# A nanobody against TraF, one mutation at a time

The surface this nanobody covers centres on a helix of the conjugal transfer protein TraF from the Asgard group, or of the portion modelled here. The helix mixes arginines and asparagines with hydrophobic residues, and is flanked by part of another helix and a short strand.

Target sequence: MLEWISQDIFPNFIRMNENVIAYFYSPQCGACKFQTPVLEQITSIFGNKIHIGQIDVMTNNRLAMEYGITATPTLMFFKKGKKVRFKFKGNRVDRLLGAQDFNRLRGVVNFLINMKII

Starting nanobody: DVQLVESGGGLVQPGGSLRLSCAYSGSTSNIFAMDWYRQAPGKERELVAGILWLGGGYADSTNYADSVKGRFTISRDSAKNTVYLQMNSLKPEDTAVYYCNAGSFVDLEVYNYWGQGTQVTVSS

Computed backbone of the complex, before any changes:
């Protein structure tokens, strides 16, 4: 299930859960209408192996500024308290911008769960 | 380059059982999921059952279409590089070509590989 996360509890949320998606959201975001149901499907499939925190950027502006959130939806990923970066087209990226389809997120989450932290 | 070969299809009476097999080979280290789809004549291909390969000591995660829940079971045998679909209590509406699909994940991209399909016919 998606959890509403405030900027005050966000640091503990990412520290206390092994695999985390930070879902930066806003009520005015048309694409979030599609992103939210997809993320709910992801939680249904992966169960307690993934924790998805939904953050309203309009009421958590300081956190949004801290992470440089300039658009919604934006997904960021954390493993054992550390921000995750992915290899993409010869670069490293630390977030997914815009709505992500189910198949990509299924692959991303499976990768995140099996990732080893050094 | 993943290769998939389905087998085990055939003609069966209503209420009967079949077990489909999907043997996979090639570049299999990035496979994270295997799914069974089916397509009846004149209909769109639909997901039947899926299995996620969870590592880290977790059991595999399975999911099913509502129309097959309680009758079909997906499983895998990693030693044989094979995924199975056990189909029990078969009905005429289960008649379709069944396809195996493998999802592979590399660098934020998903690649899908398909088998040739195997025919299942449930005839009264």
């Amino acid at each position: 299930m998606l959890e509403w996360i405030s900027q005050d509890i966000f640091p503990n949320f990412i520290r206390m859960n092994e695999n985390v998606i930070a879902y930066f959201y806003s009520p005015q975001c048309g694409a979030c209408k599609f992103q939210t149901p997809v993320l709910e499907q992801i939680t249904s499939i992966f169960g307690n192996k993934i924790h998805i925190g939904q953050i309203d950027v309009m009421t958590n502006n300081r956190l949004a500024m801290e992470y440089g959130i300039t658009a919604t939806p934006t997904l960021m990923f954390f493993k054992k308290g550390k921000k995750v970066r992915f290899k993409f087209k010869g670069n490293r990226v630390d977030r997914l911008l815009g709505a992500q389809d189910f198949n990509r997120l299924r692959g991303v989450v499976n990768f995140l769960i099996n990732m080893k932290i050094i | 380059d993943v290769q998939l070969v389905e087998s085990g299809g055939g003609l069966v009476q209503p209420g009967g059982s079949l077990r489909l097999s999907c043997a996979y080979s090639g570049s299999t280290s990035n496979i994270f999921a295997m799914d069974w789809y089916r397509q009846a004549p004149g209909k769109e291909r639909e997901l039947v059952a899926g299995i996620l390969w969870l590592g880290g000591g977790y059991a595999d995660s399975t999911n099913y279409a509502d129309s097959v829940k309680g009758r079909f079971t997906i499983s895998r045998d990693s030693a044989k590089n094979t995924v199975y679909l056990q189909m029990n209590s078969l009905k005429p509406e289960d008649t379709a070509v069944y396809y195996c699909n493998a999802g592979s994940f590399v660098d934020l991209e998903v690649y899908n590989y398909w088998g040739q399909g195997t025919q299942v016919t449930v005839s009264s």

Numbering runs sequentially along each chain, not by an antibody scheme. All structures and binding outcomes here are computed predictions, with no measurements behind them.

The binder's CDR1 lies against target residues R106, G107 and N110. CDR2 spans target F46, K49, N110 and I113, while CDR3 reaches from the central helix to the strand at F86–F88. Each round makes one binder mutation in the best design so far and is compared with that design.

## Round 1: G55R

G55R, in CDR2, is predicted to strengthen binding. The glycine only grazes target N114, whereas arginine rests against it and forms a backbone hydrogen bond to it. Binder W53 also gains a backbone hydrogen bond to N114, although binder L54 loses touch with target F46. The benefit probably comes from a closer fit to the helix, since no salt bridge appears. R55 is carried forward.

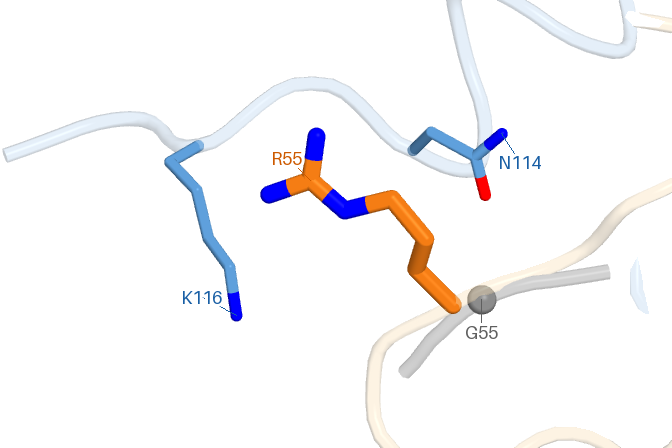
G55R beside target N114 and K116, with the old side chain in gray, the new one in orange and target residues in blue. Each close-up shows one of several predicted models, with close polar atoms joined by dashes; a bond that most other predictions lack is treated as absent in the text.

## Round 2: F32Q

F32Q, in CDR1, is predicted to be very harmful. Phenylalanine lies across target R106, G107 and N110, and with glutamine the binder has no reliable placement. Because G107 has no side chain, it exposes a flat stretch of helix that probably suits a ring better than a flexible amide. F32 stays.

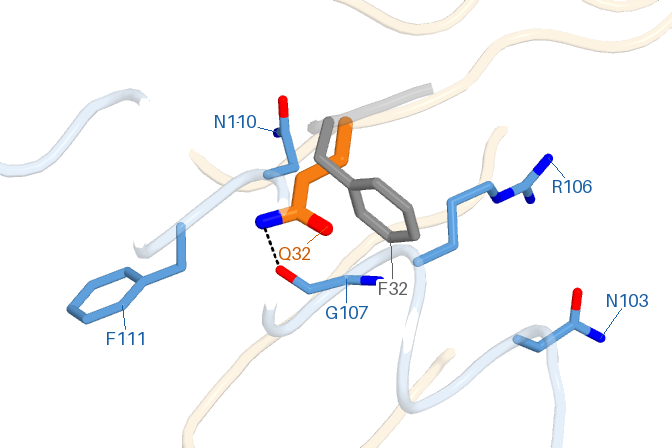
F32Q with target N103, R106, G107, N110 and F111.

## Round 3: D35G

Binding is predicted to weaken sharply with D35G, in CDR1. The aspartate forms a salt bridge with target R106. Glycine removes that partner and may also loosen the backbone, and the complex cannot be modelled with confidence. D35 is kept.

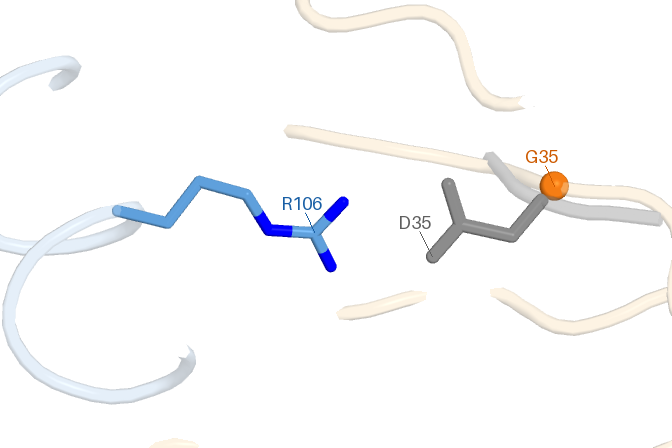
D35G near target R106, with the variant superimposed on the earlier design's pose.

## Round 4: W53F

W53F, in CDR2, is predicted to be helpful. Both residues make the same backbone hydrogen bonds to target N110 and N114, so the contacts do not explain the gain. The smaller ring may simply fit the loop more easily. F53 joins R55 in the best design so far.

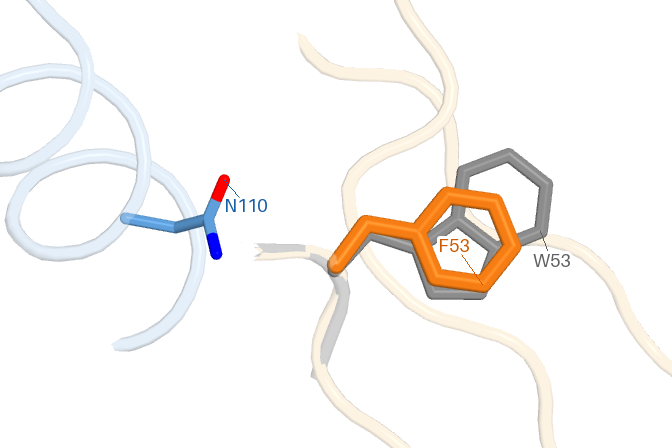
W53F beside target N110.

## Round 5: D35N

D35N is predicted to weaken binding greatly. The salt bridge to target R106 disappears, and asparagine makes no lasting contact in its place. It has nearly the shape of aspartate but is neutral, which points to charge as the important property. The aspartate remains.

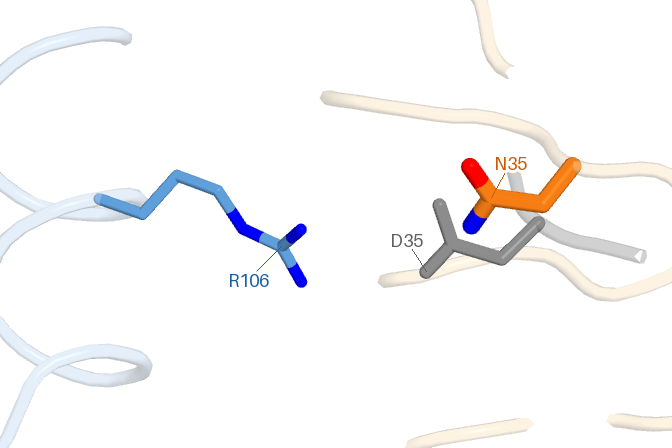
D35N near target R106.

## Round 6: L108F

The CDR3 mutation L108F is predicted to be harmful. Leucine nestles among target F86, F88 and L96 and makes a backbone hydrogen bond to R104. Phenylalanine keeps all of this and also reaches target V108 and F111, but binder F53 loses its hydrogen bond to N114. The larger ring may shift the binder, gaining contact here at a cost elsewhere. Leucine is retained.

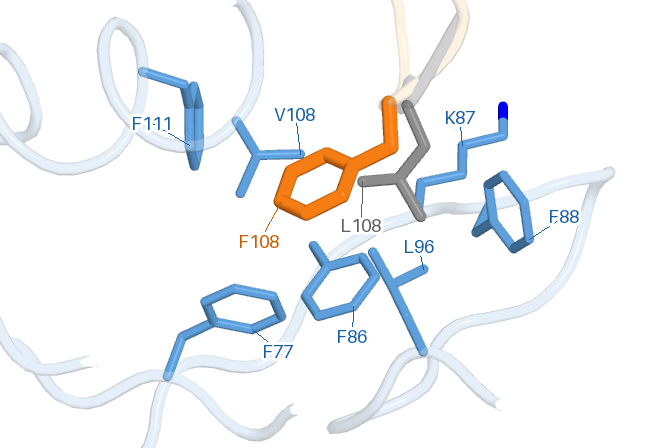
L108F among target F77, F86, K87, F88, L96, V108 and F111.

## Round 7: D107W

D107W, also in CDR3, is predicted to weaken binding. Old and new side chains both lean against target K87, so the contacts give no clear reason. An acid may suit the lysine's positive charge better, even without a salt bridge. The mutation is dropped.

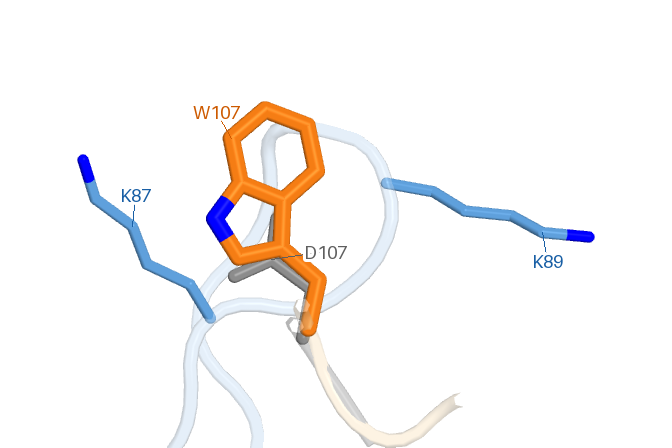
D107W beside target K87 and K89.

## Round 8: A33P

For A33P, in CDR1, the prediction is much weaker binding. Alanine only brushes target R106, yet the proline variant finds no dependable position on the target. Proline restricts the backbone and lacks an amide hydrogen, so it may distort the segment carrying binder F32 and D35. A33 stays.

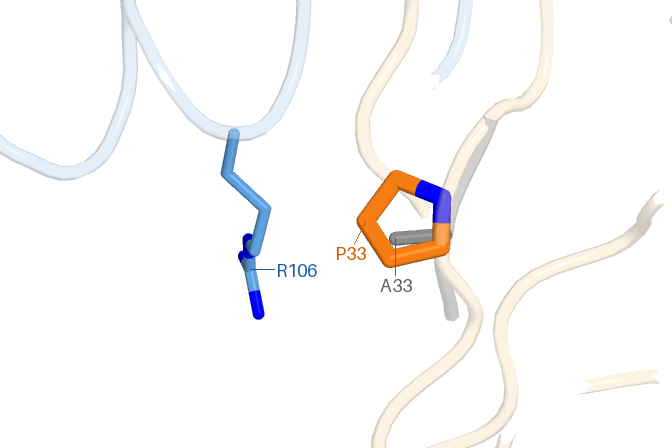
A33P near target R106.

## Round 9: F105Q

F105Q, in CDR3, is predicted to do great harm. The ring covers target G107, V108 and F111, a nonpolar patch on the central helix, and without it the modelled binding mode becomes uncertain. Glutamine probably covers this patch poorly and finds little there to hydrogen-bond with. F105 is kept.

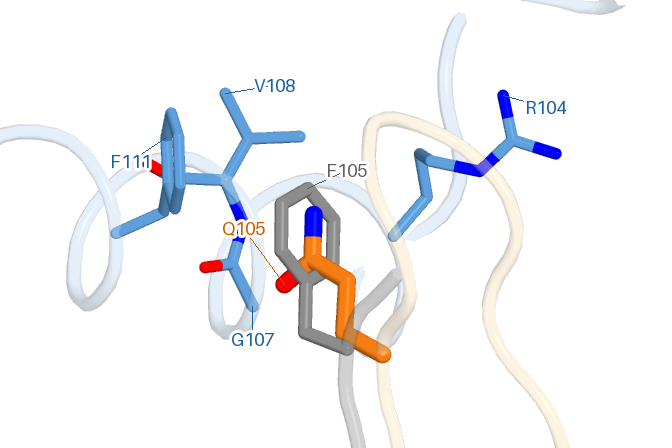
F105Q with target R104, G107, V108 and F111.

## Round 10: V110F

Predicted binding weakens steeply with V110F, in CDR3. Valine and phenylalanine both touch target N103, so the contacts leave the loss unexplained. The ring may be too bulky, or the loop may depend on valine's branched shape. Valine remains.

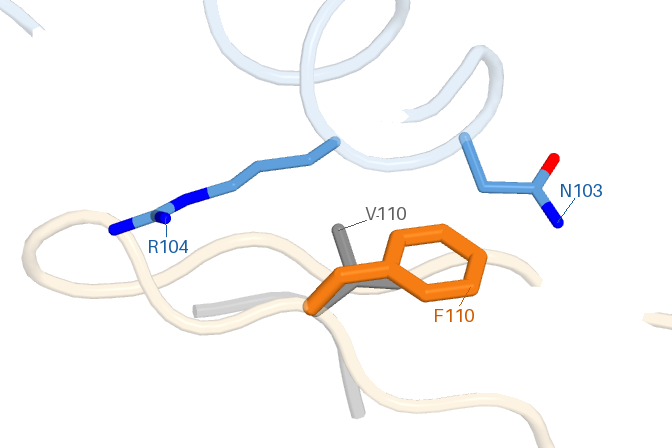
V110F beside target N103 and R104.

## Round 11: D35T

D35T is predicted to be very harmful. Threonine offers a hydroxyl but cannot reproduce the salt bridge with target R106, and no credible complex emerges. Polarity alone seems insufficient, and the mutation is discarded.

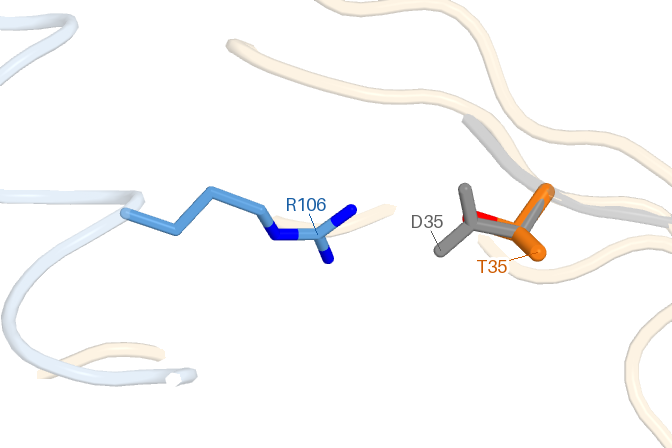
D35T near target R106, with the variant overlaid on the earlier design's pose.

## Round 12: D35S

D35S is predicted to weaken binding severely. Serine, lacking threonine's methyl group, also leaves the binder without a trustworthy placement. Glycine, asparagine, threonine and serine differ in size and hydrogen bonding but are all neutral, so the lost charge opposite target R106 is the likeliest common cause. D35 stays.

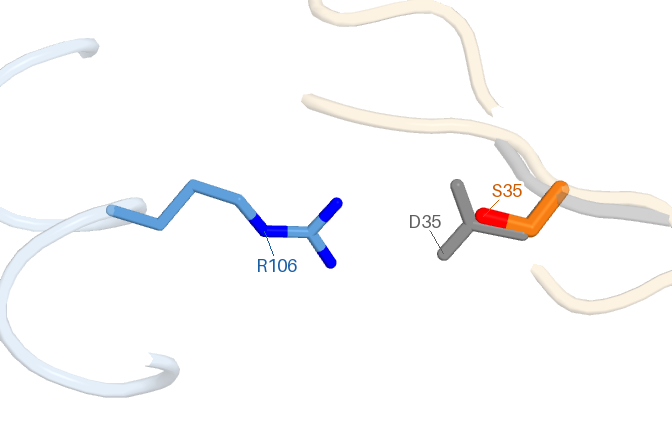
D35S near target R106, with the variant placed on the earlier design's pose.

## Round 13: Y58P

Y58P, in CDR2, is predicted to be harmless, leaving binding about the same. Tyrosine rests against target K49 and I113, while proline makes no persistent contact. The ring's contacts therefore seem to contribute little in this design. With no gain from the change, Y58 is retained.

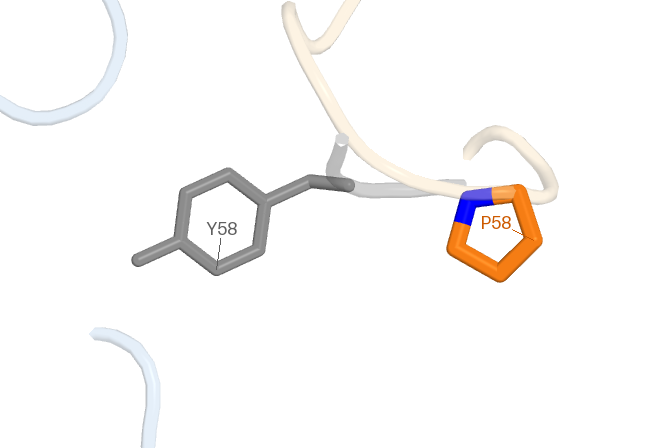
Y58P, with the old binder overlaid on the new pose and no target residue close enough to be drawn.

## Round 14: L52H

L52H, in CDR2, is predicted to strengthen binding greatly. Leucine sits against target I45, F46 and R106; histidine preserves these contacts and adds a hydrogen bond to R106. Nearby, binder L54 regains target F46, binder A59 forms a backbone hydrogen bond to target K49, and framework residue S61 settles against target I45. A ring that can both pack and hydrogen-bond appears well suited to this border between nonpolar and charged surface. H52 is carried forward.

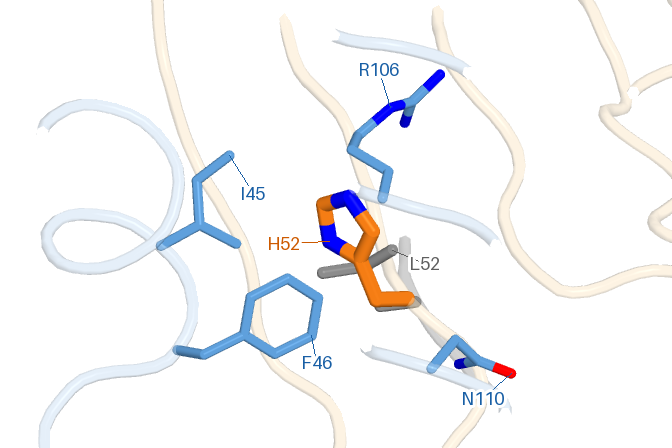
L52H among target I45, F46, R106 and N110.

## Round 15: A59W

A59W, in CDR2, is predicted to be harmful. Tryptophan keeps alanine's backbone hydrogen bond to target K49 and adds side-chain contact with K49 and I113, but its neighbours rearrange. Binder L54 leaves K49, and binder R55 gives up its side-chain contacts with target N114. R55 instead forms a salt bridge with target E18 and a hydrogen bond to the I113 backbone, while coming close to the like charge of target K79. These exchanges apparently cost more than they return, and A59 stays.

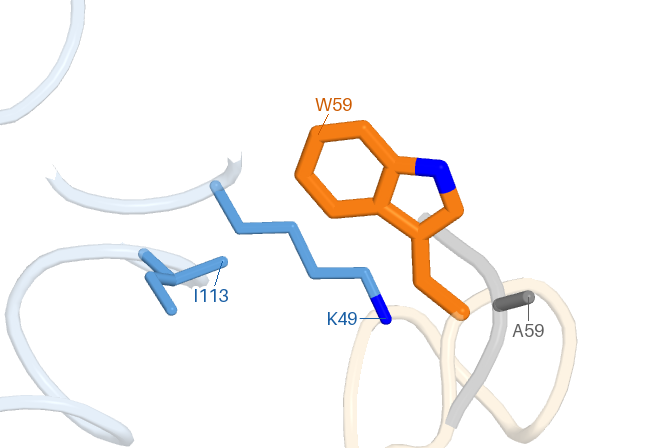
A59W beside target K49 and I113.

## The resulting design

The best design overall carries L52H+W53F+G55R, all in CDR2. It is predicted to bind far more strongly than the starting nanobody, and its interface is modelled with confidence.

Final nanobody: DVQLVESGGGLVQPGGSLRLSCAYSGSTSNIFAMDWYRQAPGKERELVAGIHFLRGGYADSTNYADSVKGRFTISRDSAKNTVYLQMNSLKPEDTAVYYCNAGSFVDLEVYNYWGQGTQVTVSS

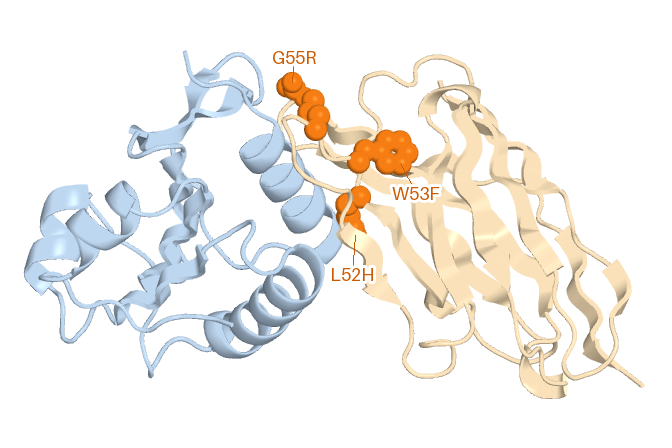
The final complex, with the target in pale blue, the binder in pale orange and the side chains that differ from the start as orange spheres.

## What this target wants from a binder

The predictions favor a binder built around the central helix. Target R106 is best met by a negative charge at binder position 35 and a histidine at 52, which also touches target I45 and F46. Phenylalanines at binder positions 32 and 105 cover the helix around target G107. Phenylalanine at 53 and arginine at 55 are preferred where the CDR2 backbone hydrogen-bonds to target N110 and N114. Leucine at 108 suits the hydrophobic patch of target F86, F88 and L96. Binder E109 pairs with target R104, though its contribution is untested.

The predictions argue against neutral residues at binder position 35, glutamine at 32 or 105, proline at 33, and large aromatic replacements at 59, 107, 108 or 110. Added bulk can bring new contacts and still lower predicted affinity, so each mutation is best judged by its effect on the whole interface.